The starting design was a 71-residue minibinder against an AMP-binding enzyme from Actinomycetes. Every structure and binding change described here was computed, and none was measured.

Target sequence: MVHLGRLDHQVKVRGYRVELGEIEAALRAHPGVVDAVVLAIPGDDGEVELVAACTGEVGDTDEVLTALSARLPAYMVPRTVAAFDLLPLNQNGKVDRKALGATLAGAVR

Starting binder sequence: PLSLEELKRMAKEEFRKYRSNFPDFSEEDFDNIIEDPELFELFAAIFFGSVSRRMRRLFRLILEKRRRRRQ

Here is the predicted structure of the unmutated complex.
Amino acid sequence: MVHLGRLDHQVKVRGYRVELGEIEAALRAHPGVVDAVVLAIPGDDGEVELVAACTGEVGDTDEVLTALSARLPAYMVPRTVAAFDLLPLNQNGKVDRKALGATLAGAVR
Amino acid sequence: PLSLEELKRMAKEEFRKYRSNFPDFSEEDFDNIIEDPELFELFAAIFFGSVSRRMRRLFRLILEKRRRRRQ
């Protein structure tokens, strides 16, 4: 059996294989960022939209995106970065999507 | 093609129809989410695999409409 890696860690963006963990590591390297998660929205024709959520003392999220653009190829830079007080991560650093949904609901109120 | 406002209205109707799939969110919560592009993108990313085919199409269309405006 060939294990191609976990699909929740690799996606295709414009024909490139992208490791979501590499993007998350770059976010965690940014000043003020504590935790980060990157999610993918499937688009048309196999295209993917990347969205990031992070925690920490993150000021202007546009500055975070600019810094990522200097360090990563354009196809790896998320469309947006949302900052939260907490991310519901498991012991492996993976986000619980159901718990993240509840976190989002609390933040909207 | 439908306007962004029409797409948002259709998404709100679809959310209301399947409200039980989103026990943590009220209709007002979704109304607030859909008006904030960053919150909406995160909502869509979290729930894309959990919503109807119609809702997935509406999400894609809204994201596409907003991408063009940001340019």

The binder's third helix lay across a largely hydrophobic surface formed by the target's strands (Leu39, Ile41, Val51, Phe84) and a helix running from Arg97 to Val108. The binder's second helix and the preceding loop met that target helix and the terminal Arg109. Its arginine-rich fourth helix reached the target's Pro42 and Glu49.

## Variant 1: position 45

Alanine 45 was changed to glycine. In the binder's third helix, the alanine had rested against the target's Leu39, Ile41 and Val51, with a backbone hydrogen bond to Arg97. Predicted binding was worse than that of the starting design. No reliable pose emerged, perhaps because the methyl group was useful packing in this setting.

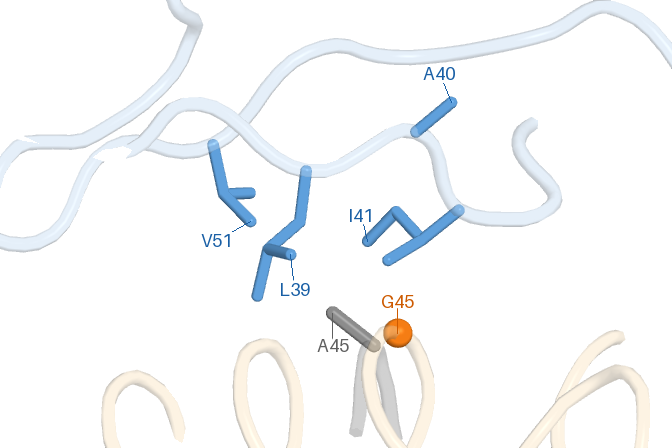
Alanine 45 to glycine near the target's Leu39, Ile41 and Val51, with the old side chain gray, the new one orange and target residues blue. Each close-up shows one of several predicted models, with close polar atoms joined by dashes; only those that persist from model to model count as bonds in the text.

## Variant 2: positions 25 and 39

Phenylalanine 25 became tryptophan, and leucine 39 became phenylalanine. The binder's Phe25 had covered the target's Gly101, Leu104 and Ala105, while its Leu39 grazed Leu104 and Val108. Modelled binding trailed the starting design by a wide margin. The complex was uncertain, and either larger side chain could have crowded the target helix.

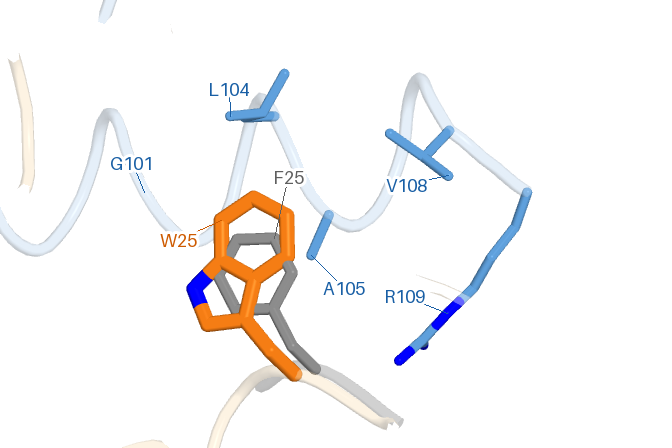
Phenylalanine 25 to tryptophan, overlaid on the earlier pose near the target's Gly101, Leu104 and Ala105.

## Variant 3: positions 43 and 66

This variant changed phenylalanine 43 to arginine and arginine 66 to tryptophan. Phe43 had leaned on the target's Leu104, and Arg66 had no lasting target contact. A large impairment was predicted, without a dependable pose. Putting a charge against leucine was a plausible cause, though the substitutions were not separated.

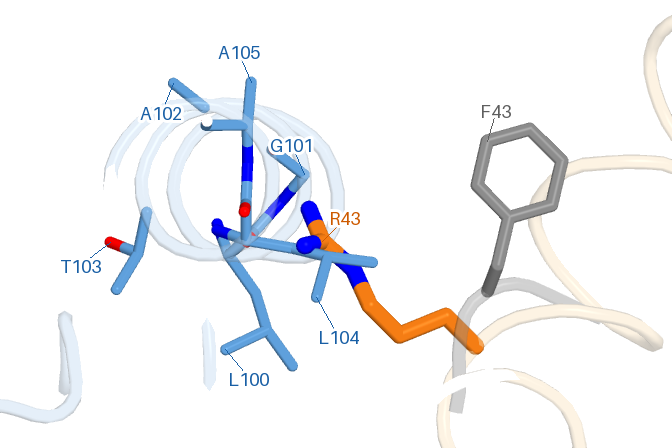
Phenylalanine 43 to arginine, overlaid on the earlier pose near the target's Gly101 and Leu104.

## Variant 4: position 29

Aspartate 29, in the binder's second helix, was changed to tyrosine. It had formed a salt bridge with the target's Arg109. The variant performed far worse than the starting design in the prediction. Its placement was unresolved, but a bulky neutral ring could not have replaced the charge pairing, which probably mattered.

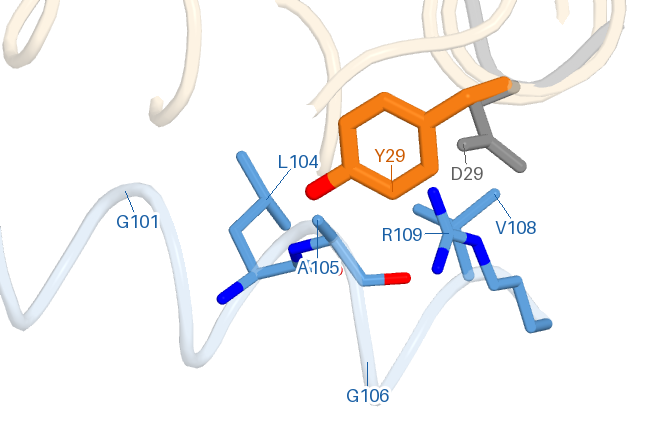
Aspartate 29 to tyrosine, overlaid on the earlier pose near the target's Ala105, Val108 and Arg109.

## Variant 5: positions 33 and 63

Isoleucine 33 became leucine, and leucine 63 became arginine. They had touched the target's Val108 and Ile41, respectively. This form was expected to bind far more weakly than the starting design, and no convincing complex formed. Either the reshaped side chain or the new charge could have disturbed hydrophobic packing.

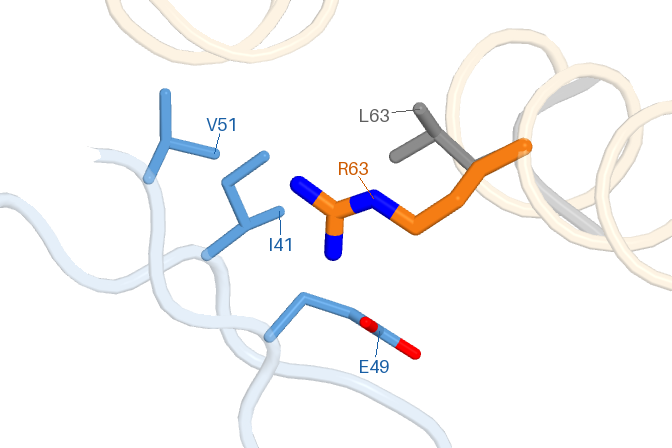
Leucine 63 to arginine, overlaid on the earlier pose near the target's Ile41, Glu49 and Val51.

## Variant 6: positions 44 and 48

Alanine 44 was changed to valine and phenylalanine 48 to tyrosine. Ala44 had only brushed the target's Ile41, while Phe48 lay against Ile41 and Pro42. Predicted affinity rose, making this the best design so far, and both substitutions were kept.

Val44 now packed against Ile41, and Tyr48 stayed on Pro42. The binder's Glu41 also reached Ile41 as its Ala45 and Leu63 left it, and its Arg67 gained a hydrogen bond to the Pro42 backbone. The pair seemed to fit this strand better, though neither could be credited alone.

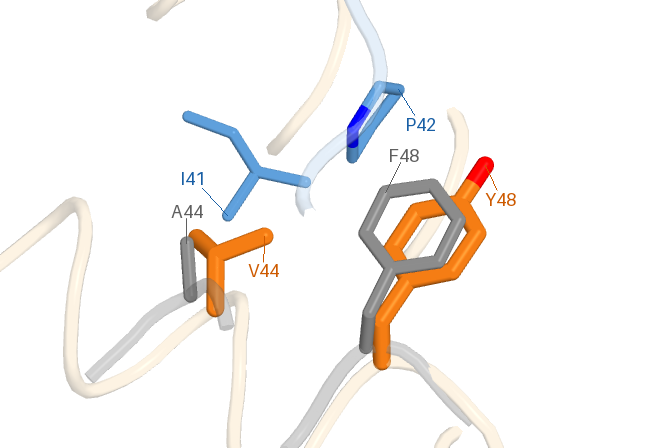
Alanine 44 to valine and phenylalanine 48 to tyrosine beside the target's Ile41 and Pro42.

## Variant 7: position 41

Glutamate 41 was changed to alanine. It had touched the target's Ile41 and formed a salt bridge with Arg79. Predicted binding was about equal to that of the best design so far, so glutamate stayed. The alanine met the target's Val51, and the binder's Leu42 gained Val51 and Ala53. This packing may have offset the lost salt bridge.

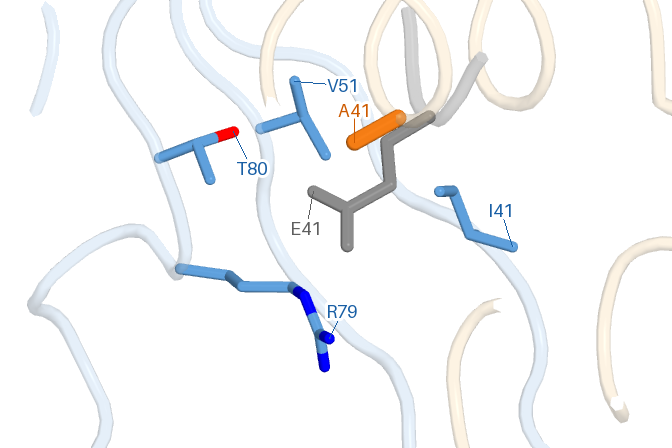
Glutamate 41 to alanine near the target's Ile41, Val51 and Arg79.

## Variant 8: position 45

Alanine 45 was again changed to glycine, now alongside Val44 and Tyr48. Here the alanine had touched the target's Leu39 and made its backbone hydrogen bond to Arg97. Modelled binding far surpassed that of the best design so far, and the glycine was carried forward.

Gly45 only skimmed the target's Leu39, Ala40 and Ile41, while the binder's Leu39 gained Leu104 and its Glu41 gained Val51. With Val44 now covering Ile41, removing the methyl may have let the helix settle more favorably. The opposite result in variant 1 showed that this substitution depended on its neighbors.

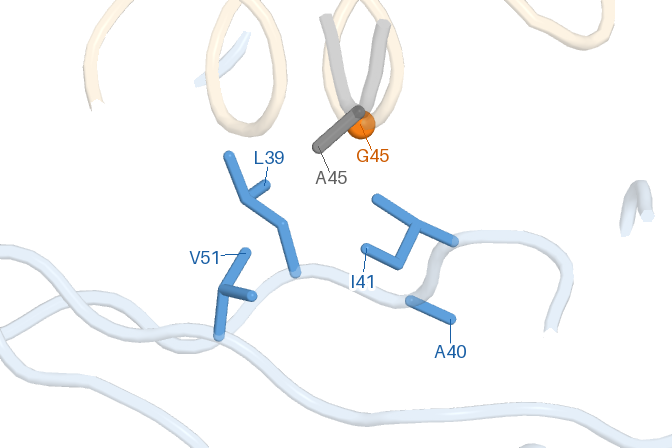
Alanine 45 to glycine facing the target's Leu39, Ala40 and Ile41.

## Variant 9: positions 25 and 67

Phenylalanine 25 became asparagine, and arginine 67 became glutamine. Phe25 had covered the target's Gly101, Leu104 and Ala105, and Arg67 had paired with Asp44 and Glu49. A severe impairment was predicted, with no trustworthy pose. Losing a hydrophobic ring at one end and salt bridges at the other could each have contributed.

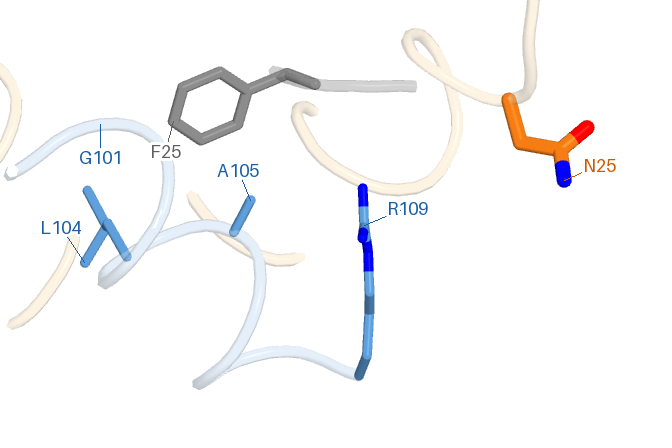
Phenylalanine 25 to asparagine, overlaid on the earlier pose near the target's Gly101, Leu104 and Ala105.

## Variant 10: position 46

Isoleucine 46, which had rested on the target's Leu100, was changed to phenylalanine. The variant performed far worse in the prediction than the best design so far. The ring reached the target's Leu39, Val95 and Leu100, but the binder's Asp24 lost Ala102 and Arg109, and its Phe25 lost Ala105. The extra bulk probably shifted the binder at the expense of its loop contacts.

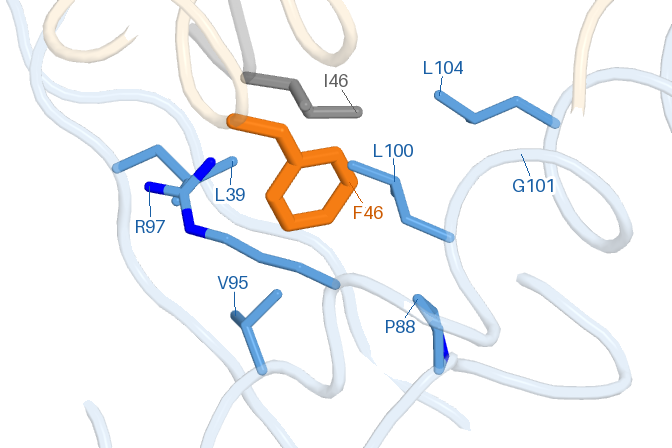
Isoleucine 46 to phenylalanine among the target's Leu39, Val95 and Leu100.

## Variant 11: position 42

Leucine 42 was changed to isoleucine. It had sat against the target's Phe84 and Leu104. Expected binding was on a par with the best design so far, and leucine was retained. Ile42 met the target's Leu39, Val51 and Ala82 instead, while the binder's Leu39 picked up Phe84. One set of hydrophobic contacts apparently stood in for another.

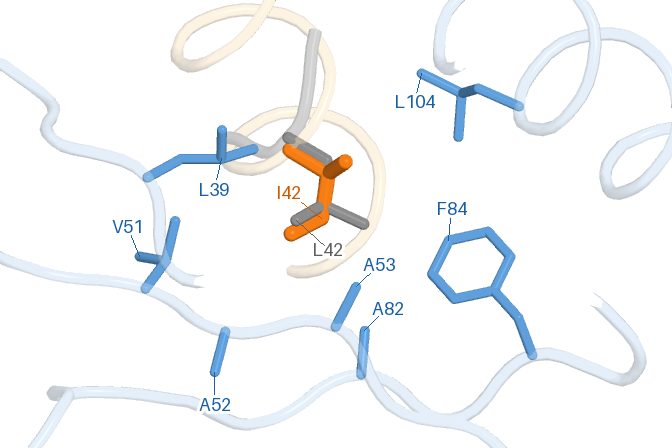
Leucine 42 to isoleucine near the target's Leu39, Val51, Ala82 and Phe84.

## Variant 12: positions 39 and 42

Leucine 39 became alanine, and leucine 42 became isoleucine. Both had touched the target's Leu104, and Leu42 also Phe84. Predicted affinity fell. Ile42 kept both contacts, but Ala39 hardly reached Leu104, and the binder's Phe25 lost it. Since Ile42 alone had been neutral, shortening residue 39 was the likely cause.

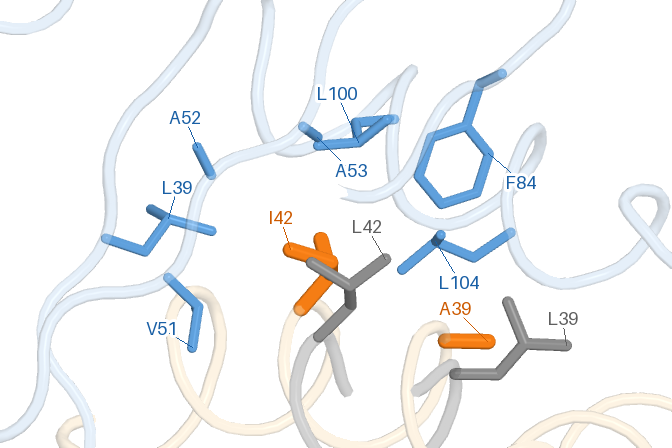
Leucine 39 to alanine and leucine 42 to isoleucine near the target's Phe84 and Leu104.

## Variant 13: position 41

Glutamate 41, by now lying against the target's Ile41 and Val51, was changed to isoleucine. Predicted binding was far worse than that of the best design so far. The isoleucine touched the same two residues, and although the binder's Ile33 lost Leu104, the contacts did not explain so large a drop. Alanine had been tolerated earlier, so branched bulk was a likelier problem than lost charge.

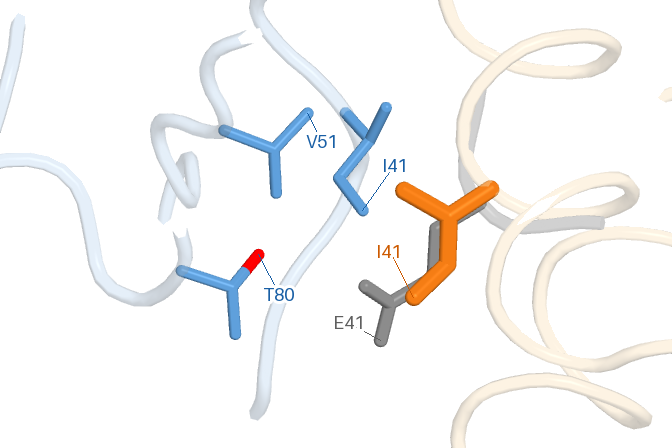
Glutamate 41 to isoleucine beside the target's Ile41, Val51 and Thr80.

## Variant 14: positions 32 and 46

Asparagine 32 became valine, and isoleucine 46 became phenylalanine. They had touched the target's Val108 and Leu100, respectively. Modelled binding fell far behind the best design so far. Val32 stayed on Val108, and Phe46 reached Val37, Leu39, Val95 and Leu100, but the binder's Asp24 and Asp29 lost contacts with Arg109. This echoed variant 10, suggesting that the ring was again disruptive.

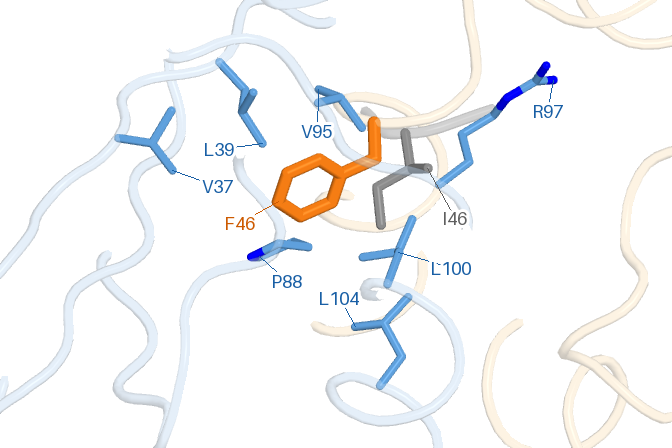
Isoleucine 46 to phenylalanine among the target's Val37, Leu39, Val95 and Leu100.

## Variant 15: positions 43 and 47

Phenylalanine 43 was changed to isoleucine and phenylalanine 47 to glutamine. The rings had lain on the target's Leu104 and Gly101, respectively. The prediction was a large impairment, with no settled pose. Removing both rings may have weakened packing against the target helix or within the binder itself.

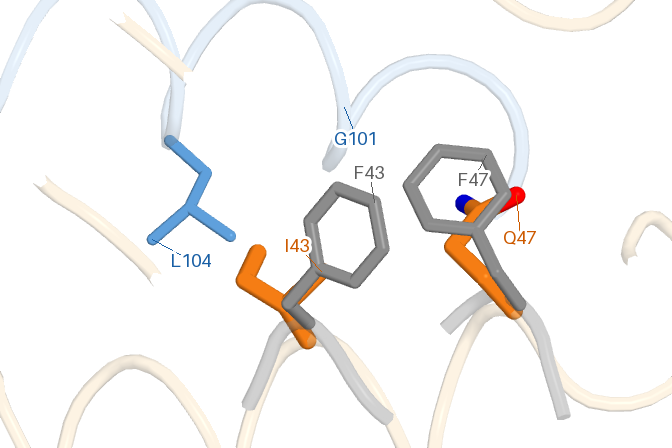
Phenylalanine 43 to isoleucine and phenylalanine 47 to glutamine, overlaid on the earlier pose near the target's Gly101 and Leu104.

## Variant 16: positions 29 and 33

Aspartate 29 became tyrosine, and isoleucine 33 became methionine. Asp29 had touched the target's Val108 and paired with Arg109, while Ile33 met Leu104 and Val108. The variant was predicted to perform far worse than the best design so far and could not be placed reliably. Tyr29 alone had been damaging in variant 4, so the methionine's effect remained unknown.

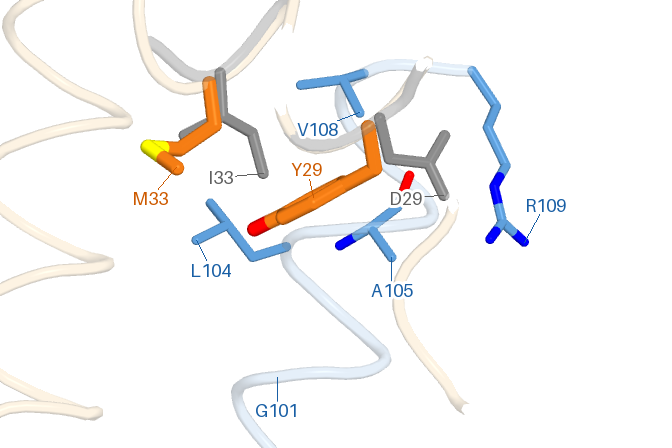
Aspartate 29 to tyrosine and isoleucine 33 to methionine, overlaid on the earlier pose near the target's Leu104, Val108 and Arg109.

## Variant 17: positions 36 and 47

Aspartate 36 was changed to asparagine and phenylalanine 47 to tyrosine. Asp36, in a loop, had no persistent target contact, and Phe47 lay on the target's Gly101. This form was expected to bind better, and it became the best design so far with both substitutions.

Asn36 still made no steady contact, and Tyr47 only grazed Gly101. The binder's Asn32 gained a hydrogen bond to the backbone of the target's Val108, while some packing elsewhere was lost. The benefit may have been indirect and could not be assigned to either substitution.

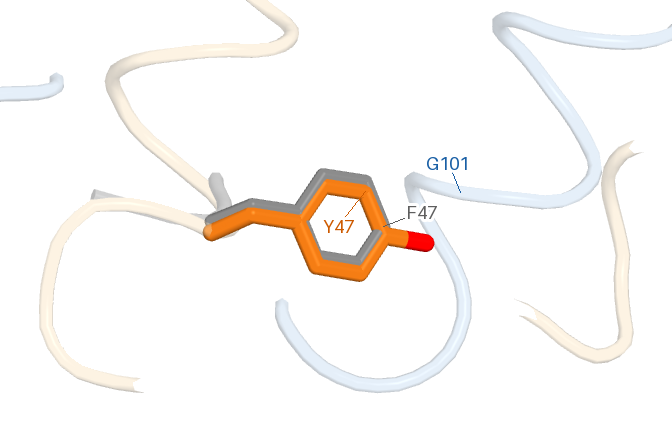
Phenylalanine 47 to tyrosine beside the target's Gly101.

## Variant 18: position 33

Isoleucine 33, which had packed against the target's Leu104 and Val108, was changed to threonine. Predicted affinity dropped sharply, and no credible pose remained. Threonine is similarly branched but smaller and polar, so it probably covered these hydrophobic residues poorly.

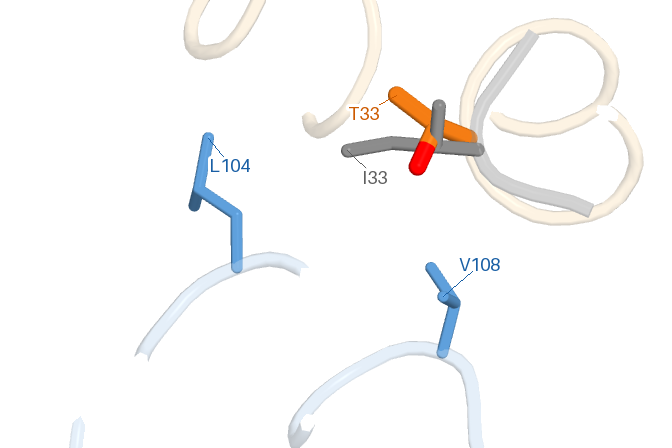
Isoleucine 33 to threonine, overlaid on the earlier pose near the target's Leu104 and Val108.

## Variant 19: positions 46 and 47

Isoleucine 46 became valine, and tyrosine 47 became arginine. Ile46 had touched the target's Leu100 and Leu104, and Tyr47 had skimmed Gly101. Predicted binding was far worse than that of the best design so far, and the pose was uncertain. Valine may have left a gap, or arginine may have been unwelcome near the target's Arg97.

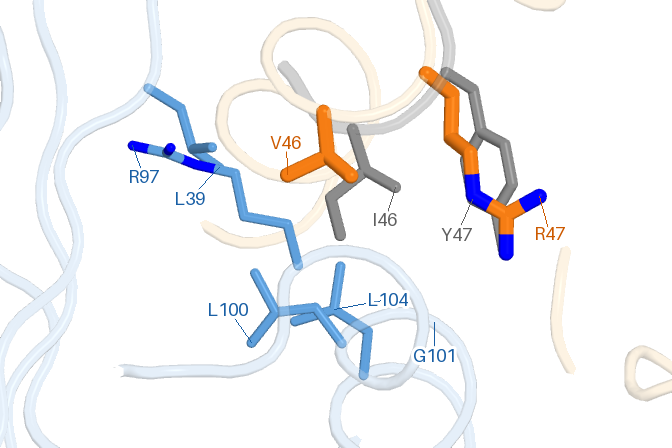
Isoleucine 46 to valine and tyrosine 47 to arginine, overlaid on the earlier pose near the target's Arg97, Leu100, Gly101 and Leu104.

## The resulting design

The best design overall was variant 17, which carried Asn36, Val44, Gly45, Tyr47 and Tyr48. It was predicted to bind far better than the starting design, with a confidently modelled interface.

Final binder sequence: PLSLEELKRMAKEEFRKYRSNFPDFSEEDFDNIIENPELFELFVGIYYGSVSRRMRRLFRLILEKRRRRRQ

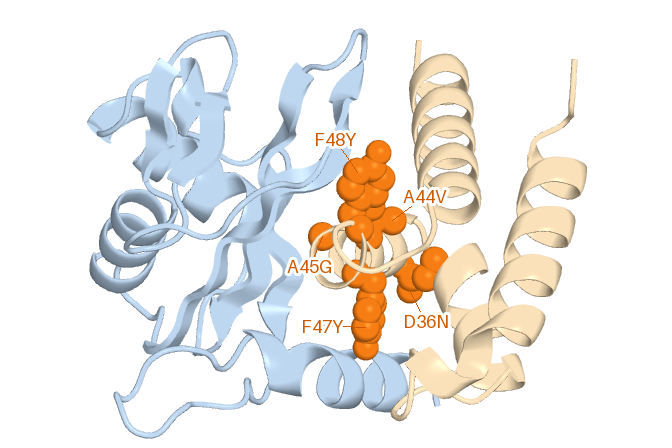
The final complex, with the target pale blue, the binder pale orange and side chains that differ from the start as orange spheres.

Along the target's Leu100 to Val108, the predictions favored closely fitted hydrophobic side chains on the binder: isoleucine at 33 and 46, leucine at 39, and leucine or isoleucine at 42. Phenylalanines at 25 and 43 and an aromatic ring at 47 also appeared worth keeping, though they were only changed in pairs with other residues. Against the target's Leu39 to Pro42, the favored combination was Val44, Gly45 and Tyr48, with glycine helping only once the other two were present.

At the edges, the predictions favored the binder's Asp29 opposite the target's Arg109. The best design also kept the binder's Asp24 and Asn32 bonded to the target's final residues and its Arg67 paired with the target's Asp44. The substitutions to avoid were tyrosine at 29, threonine at 33, isoleucine at 41, phenylalanine at 46 and probably alanine at 39. Extra hydrophobic contact was not enough when it came at the cost of contacts around Arg109.